The target is a cytidyltransferase-like domain-containing protein from Marispirochaeta.

Target sequence: MNRRVLVFGTFDLLHQGHRYFLTQARQFGDSLIAVVARDDFVQQRKGRPPIDPMEKRMEILRDSNLADEVYPADREIGSYHILKKTGPDVICLGYDQRELKSNLEEWLEIHHKPLEIHVLEPYNEHIYKTTLLRSQKNN

Starting binder: SENLSPEEQIEVAAEMLMDYMGIPKEEARRILAEESRRRGLSPIEVMAEYMGMDLAEFLRGFDAFRRRLQ

Backbone model:
């Protein structure tokens, strides 16, 4: 059985936190689909545009080989056309994606489309930082 | 753009750490200053290593982020 995992994210300035998230999500299936947020959505939520435009963020993510497929998010927020297009079996969400989780769960219920959802633990920058600092101090 | 002082570098980098990694800004400032001094690296170099990014790519993002703070 080939389980398809889908994640949503901005993936701007691809960093250790993104890599951790994608690596954890991949463990829930056999292939990983990453859906990349559009610039106007990021502007709306953060009050500023991402550093890199969506096409560049997608290109960088594809080149990383952290995901098997990379798609732009739907132009219509909340439509979830991307779910029909990609056919995932599992959706993994970041801990900080609470509004998305609520909206998605409501959409799935209304459309009678049960889908497995997992909320992943964030990359713990404190643990990474502490390990790095302790190693250097003990030398 | 002009070269930033170590203090200016720390201010921008701390804002980036808060925005991208969720680290409280005051904690980020302290860590960047301490690590930069201890290791003899610029705050930018410390930040790039912390984020796990190539230095050149980090610098491009850093400069763009700084301009957006204006």
């Amino acid at each position: 059985m080939n389980r398809r995992v889908l994640v949503f994210g901005t993936f701007d300035l691809l960093h250790q936190g993104h890599r951790y998230f994608l690596t954890q999500a991949r463990q829930f299936g056999d292939s990983l689909i990453a859906v990349v947020a559009r610039d106007d959505f990021v502007q709306q939520r953060k009050g500023r545009p991402p550093i890199d435009p969506m096409e560049k963020r997608m290109e960088i993510l594809r080149d990383s080989n952290l995901a098997d497929e990379v798609y732009p998010a739907d132009r219509e927020i909340g439509s979830y056309h991307i779910l029909k297009k990609t056919g995932p079996d599992v959706i993994c969400l970041g801990y900080d994606q609470r509004e998305l989780k609520s909206n998605l769960e409501e959409w799935l219920e209304i459309h009678h489309k049960p889908l497995e959802i997992h909320v992943l633990e964030p990359y713990n920058e404190h643990i990474y930082k502490t390990t790095l600092l302790r190693s250097q101090k003990n030398n | 753009s002009e070269n930033l002082s170590p203090e200016e570098q720390i201010e921008v980098a701390a804002e980036m750490l808060m925005d991208y990694m969720g680290i409280p800004k005051e904690e980020a400032r302290r860590i960047l200053a301490e690590e930069s001094r201890r290791r003899g690296l610029s705050p930018i170099e410390v930040m790039a290593e912390y984020m796990g990014m190539d230095l050149a790519e980090f610098l491009r993002g850093f400069d763009a982020f700084r301009r957006r703070l204006q």

All structures and binding changes described here are computational predictions, not laboratory measurements.

## Step 1: Glu35 and Phe65

In the binder, glutamate 35 changes to phenylalanine and phenylalanine 65 to asparagine. Computed binding goes down sharply, and the model cannot place the binder reliably. Glu35, in helix 2, only grazes the target's Gln136, whereas Phe65, in helix 4, rests against its Ile51. A small polar asparagine may cover that hydrophobic side chain poorly, though either change could be responsible.

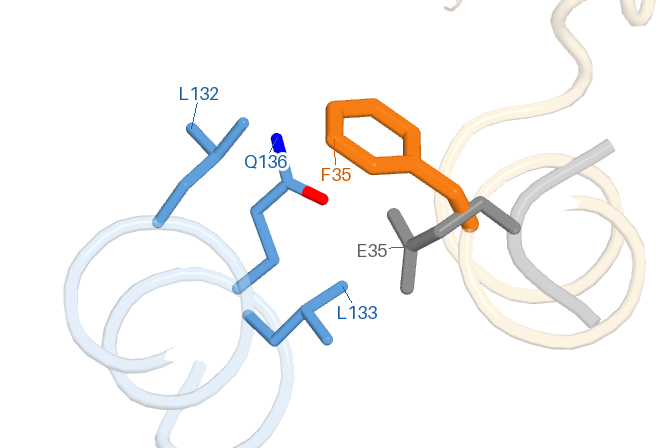
Glutamate 35 to phenylalanine, overlaid on the baseline pose, with the old side chain gray, the new one orange and target residues Leu132, Leu133 and Gln136 blue. In every panel, a dashed line is a polar contact in that particular model; only those that persist from model to model count as bonds in the text.

## Step 2: Met21 and Met53

Methionine 21 and methionine 53 both change to tyrosine, and computed binding falls a long way. In the baseline, both lie against the target's His15, with Met21 (helix 1) also reaching Tyr123 and Met53 (a loop) reaching Leu13. The variant has no dependable pose. Flexible methionines may fit around His15 in a way that rigid rings cannot.

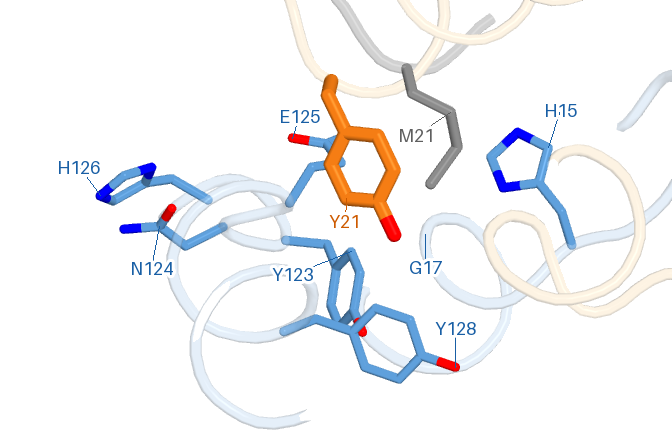
Methionine 21 to tyrosine, overlaid on the baseline pose near the target's His15 and Tyr123.

## Step 3: Arg38 and Arg60

Changing arginine 38 to histidine and arginine 60 to threonine sends computed binding far down, leaving the binder's placement uncertain. Arg38 has no stable contact to lose, but Arg60, in helix 4, forms a salt bridge with the target's Asp52. Threonine is short and neutral, so losing that bridge is the likelier cause.

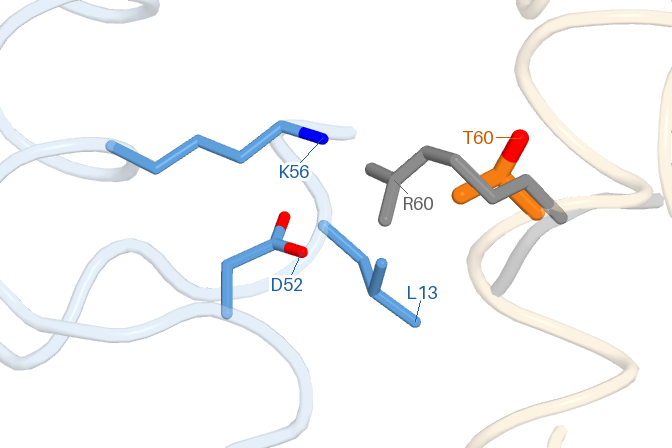
Arginine 60 to threonine, overlaid on the baseline pose near the target's Leu13, Asp52 and Lys56.

## Step 4: Glu35 and Phe65

Glutamate 35 becomes glutamine and phenylalanine 65 becomes leucine. Computed binding goes down steeply, with no trustworthy pose. Leucine is hydrophobic like the ring that covers the target's Ile51, so hydrophobicity alone may not suffice there. The charge removed from position 35 could also matter.

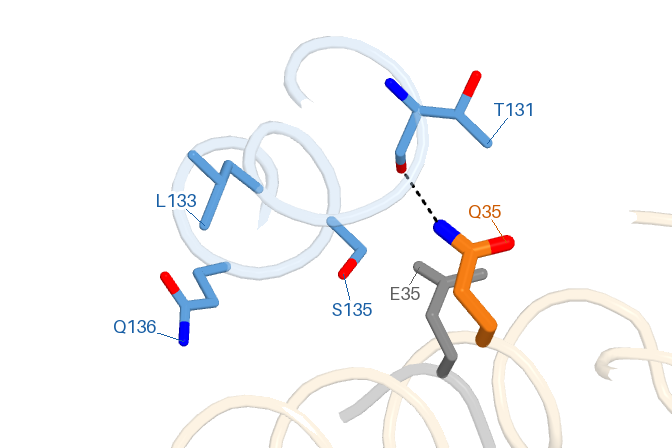
Glutamate 35 to glutamine, with the target's Thr131, Leu133, Ser135 and Gln136.

## Step 5: Ile31 and Gly61

With isoleucine 31 changed to leucine and glycine 61 to aspartate, computed binding drops heavily and the complex becomes uncertain. Ile31, in helix 2, leans on the target's Lys129, while Gly61, in helix 4, just brushes its Leu13 and Ile51. Putting a charge beside those hydrophobic residues seems the more disruptive change, but it is not tested alone.

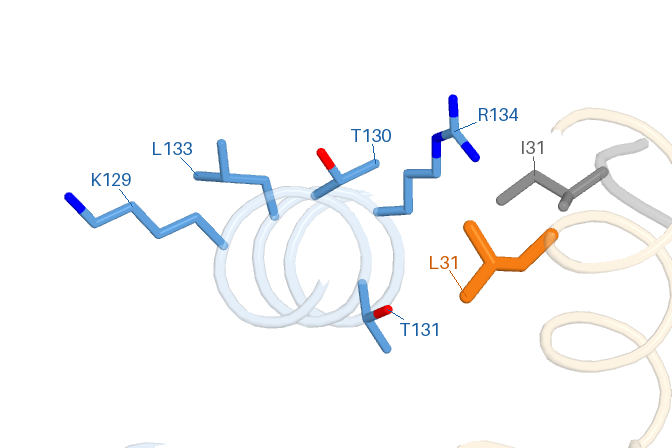
Isoleucine 31 to leucine, beside the target's Lys129 through Thr131, Leu133 and Arg134.

## Step 6: Glu27 and Phe65

Glutamate 27 changes to glycine and phenylalanine 65 to tryptophan. The result is a large fall in computed binding and no reliable pose. Glycine cannot make Glu27's salt bridge to the target's Lys129, and it tends to destabilize helices. Tryptophan is aromatic, but may be too bulky for the site beside the target's Ile51.

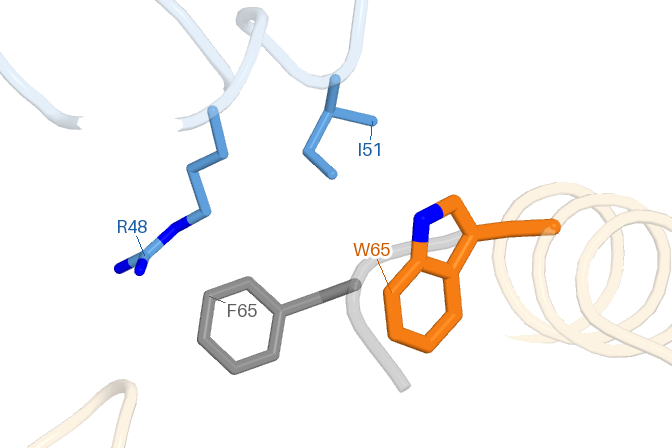
Phenylalanine 65 to tryptophan, overlaid on the baseline pose near the target's Arg48 and Ile51.

## Step 7: Lys25 and Tyr50

Lysine 25 becomes glutamate and tyrosine 50 becomes isoleucine. Computed binding goes far down, and the model settles on no clear arrangement. Lys25, in helix 2, has no consistent target contact, while Tyr50, in helix 3, lies against the target's Glu125 and Tyr128. This pair cannot distinguish the effect of reversing a charge from that of removing a ring.

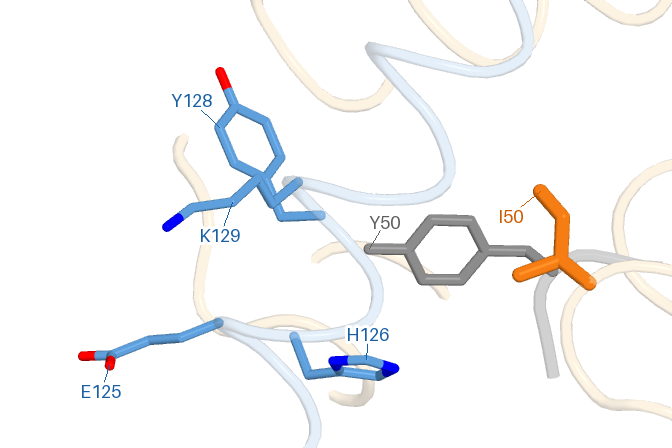
Tyrosine 50 to isoleucine, with the target's Glu125, His126, Tyr128 and Lys129.

## Step 8: Met53 and Arg60

When methionine 53 changes to phenylalanine and arginine 60 to methionine, computed binding goes down greatly, again without a dependable pose. Position 53 once more presents a ring to the target's Leu13 and His15, and position 60 loses the charge that pairs with its Asp52. Either could account for the decline.

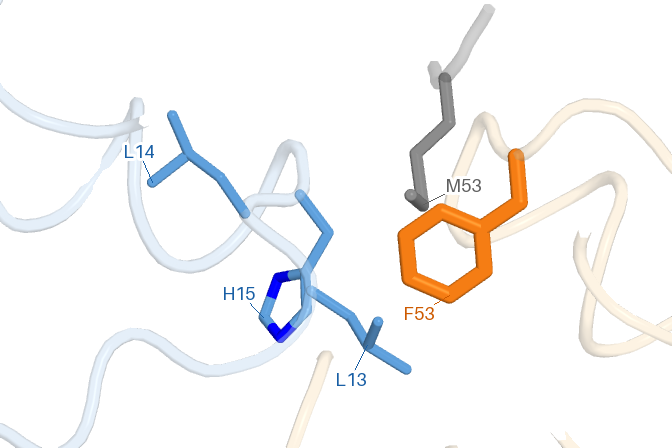
Methionine 53 to phenylalanine, beside the target's Leu13, Leu14 and His15.

## Step 9: Arg39 and Phe65

Arginine 39 changes to lysine and phenylalanine 65 to tyrosine, and computed binding goes up. Tyr65 keeps the contact with the target's Ile51 and adds a hydrogen bond to its Arg48. Lys39, in helix 2, gives up arginine's contact with the target's Gln136. The likelier source of the gain is tyrosine, which adds a polar group to a ring of the same shape. Both changes enter the baseline.

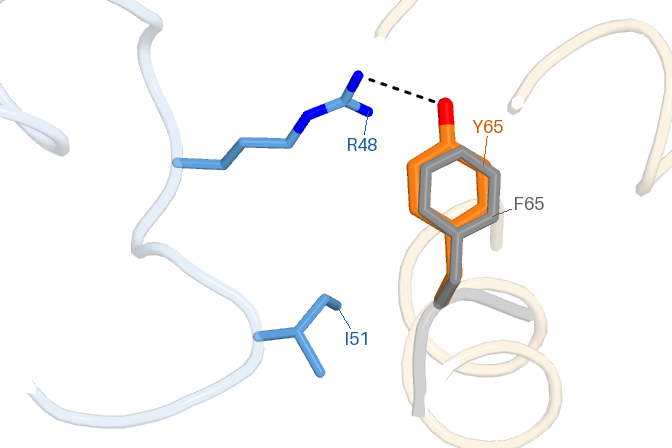
Phenylalanine 65 to tyrosine, with the target's Arg48 and Ile51.

## Step 10: Ile31 and Ala64

Isoleucine 31 becomes lysine and alanine 64 becomes serine. Computed binding goes down markedly, and the binder shifts on the target. Neither residue at position 31 holds a stable contact here, and Ser64, in helix 4, touches the target's Ile51 as alanine does. The contacts do not explain the loss, although serine's polarity may suit that spot less well.

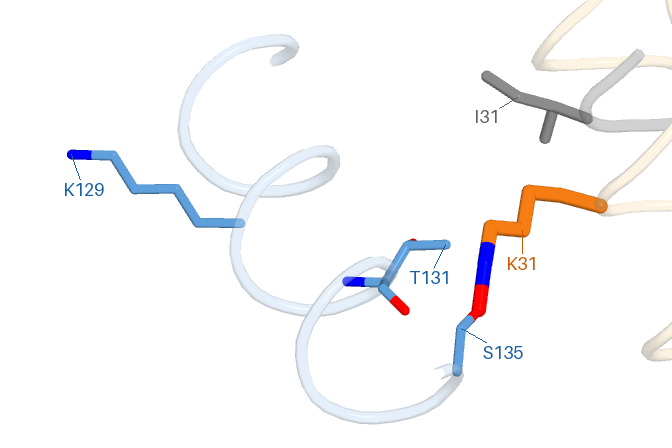
Isoleucine 31 to lysine, near the target's Lys129, Thr131 and Ser135.

## Step 11: Met21 and Glu35

Changing methionine 21 to phenylalanine and glutamate 35 to leucine lowers computed binding severely. Phe21 still touches the target's His15 but loses its Tyr123, and Leu35 lacks glutamate's faint contact with the target's Leu133. The binder's Tyr20 also loses its packing and backbone hydrogen bond with His15. As in step 2, a ring at 21 may disturb the fit around that histidine.

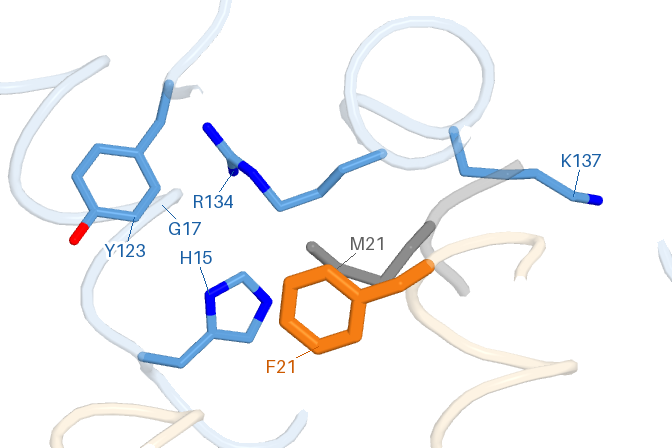
Methionine 21 to phenylalanine, near the target's His15, Gly17 and Tyr123.

## Step 12: Tyr20 and Lys39

Tyrosine 20 changes to phenylalanine and lysine 39 to aspartate. Computed binding goes down. Phe20, in helix 1, still sits against the target's Asp12, Leu13 and His15, but without a hydroxyl it loses the hydrogen bond to Asp12. The binder's Ala64 also parts from the target's Ile51. Position 39 has no stable contact either way, which points toward the missing hydroxyl.

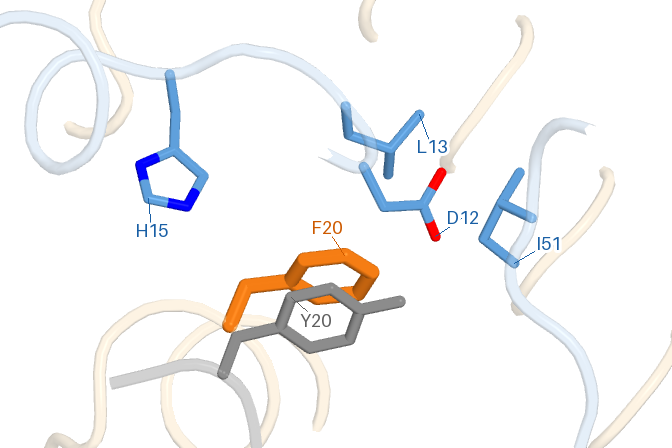
Tyrosine 20 to phenylalanine, with the target's Asp12, Leu13, His15 and Ile51.

## Step 13: Met18 and Tyr50

Methionine 18 becomes aspartate and tyrosine 50 becomes isoleucine. Computed binding rises, and both changes join the baseline. Ile50 keeps a backbone hydrogen bond to the target's Gln16 and trades contacts with Glu125, Tyr128 and Lys129 for one with Leu132. The binder's Ile23 now meets Tyr128, perhaps using room the ring has vacated. Position 18, in helix 1, makes no lasting contact before or after. Ile50 also appears in step 7, so its effect seems to depend on the accompanying residues.

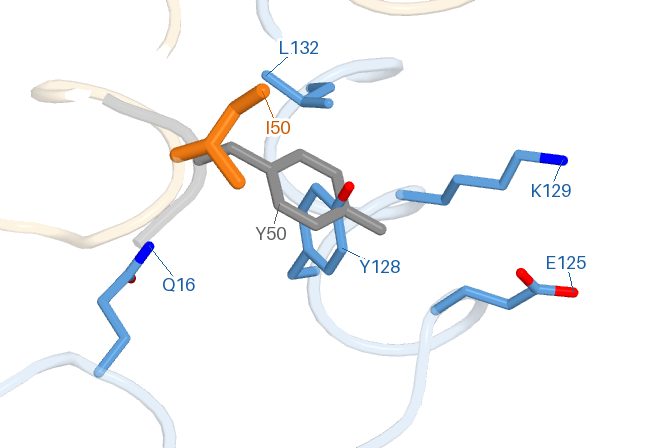
Tyrosine 50 to isoleucine, with the target's Gln16, Glu125, Tyr128, Lys129 and Leu132.

## Step 14: Glu27 and Arg68

With glutamate 27 changed to isoleucine and arginine 68 to glutamine, computed binding goes up, and the pair is carried forward. Ile27 exchanges the salt bridge to the target's Lys129 for packing against its Tyr128. Gln68, in helix 4, keeps a hydrogen bond to the backbone of the target's Pro49, lets go of Pro50 and Ile51, and settles against Arg48. A neutral side chain plausibly suits that positive neighbor better. The bond from the binder's Tyr65 to Arg48, absent in the preceding model, also returns.

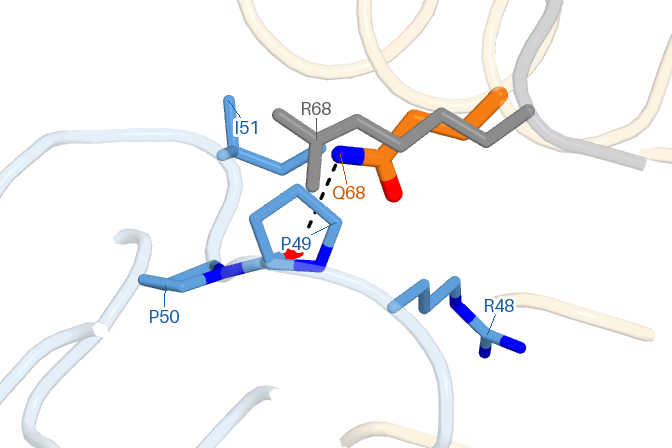
Arginine 68 to glutamine, with the target's Arg48, Pro49, Pro50 and Ile51.

## Step 15: Met51 and Arg60

Methionine 51 changes to glutamate and arginine 60 to glutamine. Computed binding plunges, and no convincing pose remains. Met51, in helix 3, rests on the target's His15 and makes a backbone hydrogen bond with its Gln16. Glutamate would bring a charge into that packed site, while Gln60 cannot form the salt bridge to the target's Asp52.

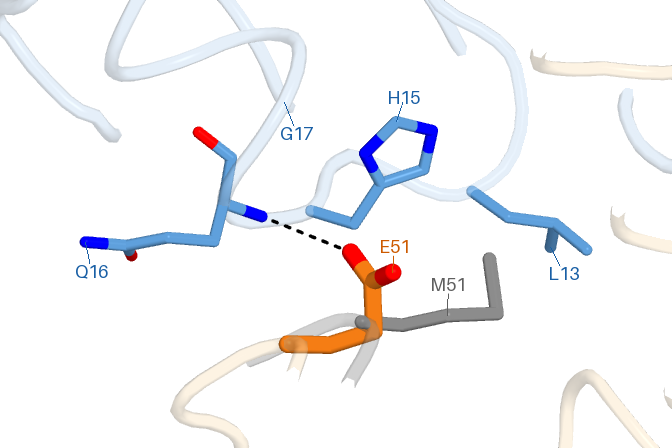
Methionine 51 to glutamate, near the target's Leu13, His15, Gln16 and Gly17.

## Step 16: Arg38 and Met51

Arginine 38 becomes lysine and methionine 51 becomes valine, and computed binding declines. Val51 retains the backbone bond to the target's Gln16 but seems too short to reach His15. Lys38, in helix 2, loses arginine's contact with the target's like-charged Arg134. The binder's Tyr20, Ile23 and Ile31 also lose packing against His15, Tyr128 and Thr131 respectively, suggesting a wider loosening.

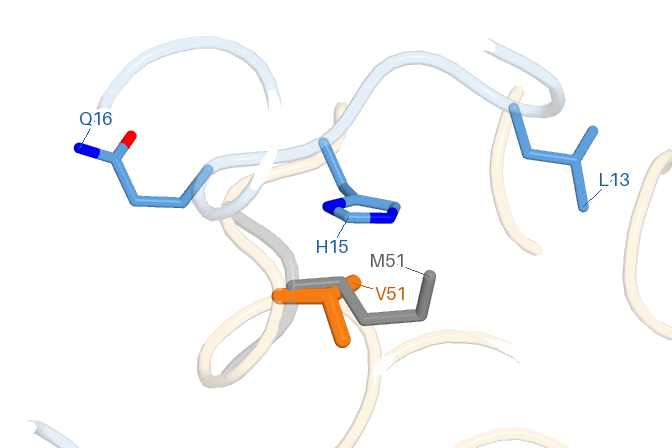
Methionine 51 to valine, with the target's Leu13, His15 and Gln16.

## Step 17: Glu34 and Ile50

Changing glutamate 34 to lysine and isoleucine 50 to glutamine brings computed binding down. In helix 2, Lys34 swaps a hydrogen bond to the target's Ser135 for one to the backbone of Arg134, possibly an awkward neighbor for a positive charge. Gln50, like Ile50 in this baseline, only skims the target's Gln16 and Ile127. Elsewhere, the binder's Tyr20 loses packing with His15, and its Gly22 loses a backbone hydrogen bond to Asn124.

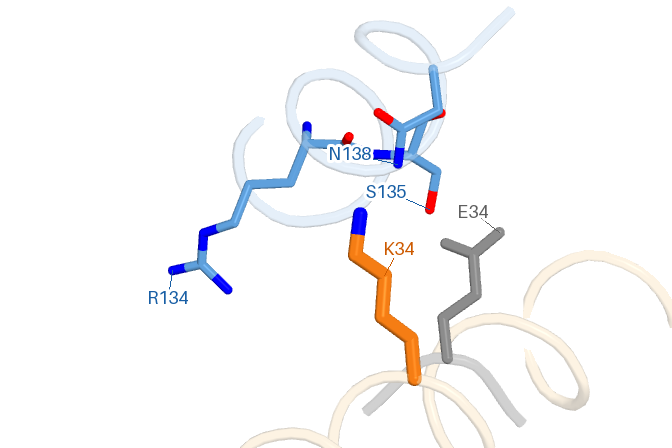
Glutamate 34 to lysine, near the target's Arg134, Ser135 and Asn138.

## Step 18: Ile50 and Arg60

Isoleucine 50 returns to tyrosine and arginine 60 changes to lysine. Computed binding goes down by a wide margin. Tyr50 only grazes the target's Gln16 and Tyr123, and Lys60, despite its charge, fails to hold the bridge to Asp52. The binder's Met21 and Met53 also slip off Ile127 and His15 respectively. Arginine's reach and broad charged end may be needed, though the restored ring could share the blame.

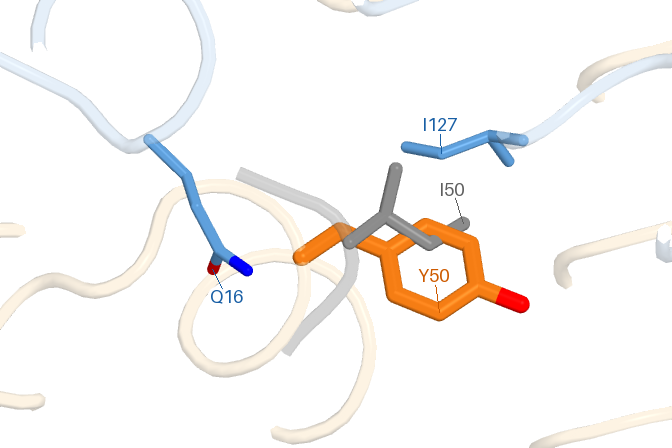
Isoleucine 50 to tyrosine, with the target's Gln16 and Ile127.

## What this target wants

The best design comes from step 14 and carries Asp18, Ile27, Lys39, Ile50, Tyr65 and Gln68. Its computed binding is far above that of the start, and its interface is predicted with confidence.

Final binder: SENLSPEEQIEVAAEMLDDYMGIPKEIARRILAEESRRKGLSPIEVMAEIMGMDLAEFLRGFDAYRRQLQ

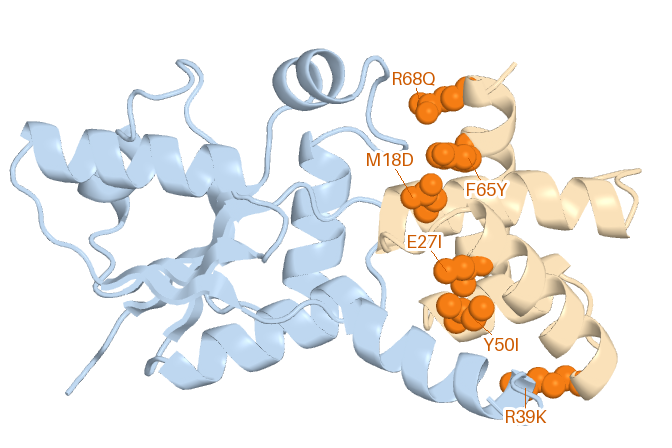
The final complex, with the target pale blue, the binder pale orange and side chains that differ from the start as orange spheres.

Every step pairs its changes, so preferences at single positions are inferences. Around the target's Leu13 and His15, the predictions favor flexible methionines at binder positions 21, 51 and 53, with a tyrosine at 20 to hydrogen bond with Asp12. They also favor arginine at 60, bridging to the target's Asp52, since every variant replacing it fares much worse.

Near the target's Arg48 and Ile51, the preferred binder residues are tyrosine at 65 and neutral glutamine at 68, with small Gly61 and Ala64 retained and Asp19 forming salt bridges to Lys46 and Arg48. The target's Tyr128 is covered by the binder's hydrophobic Ile23, Pro24 and Ile27, while isoleucine at 50 helps only in some contexts. Farther along, the binder's Ile31 meets Thr131, and its Glu34 and Glu35 pair with Ser135 and Arg134.

The predictions argue against rings at 21 or 53, short or charged residues at 51, polar replacements at 61 or 64, and removing the hydroxyl at 20. Even conservative swaps, such as lysine for Arg60, can cost a contact.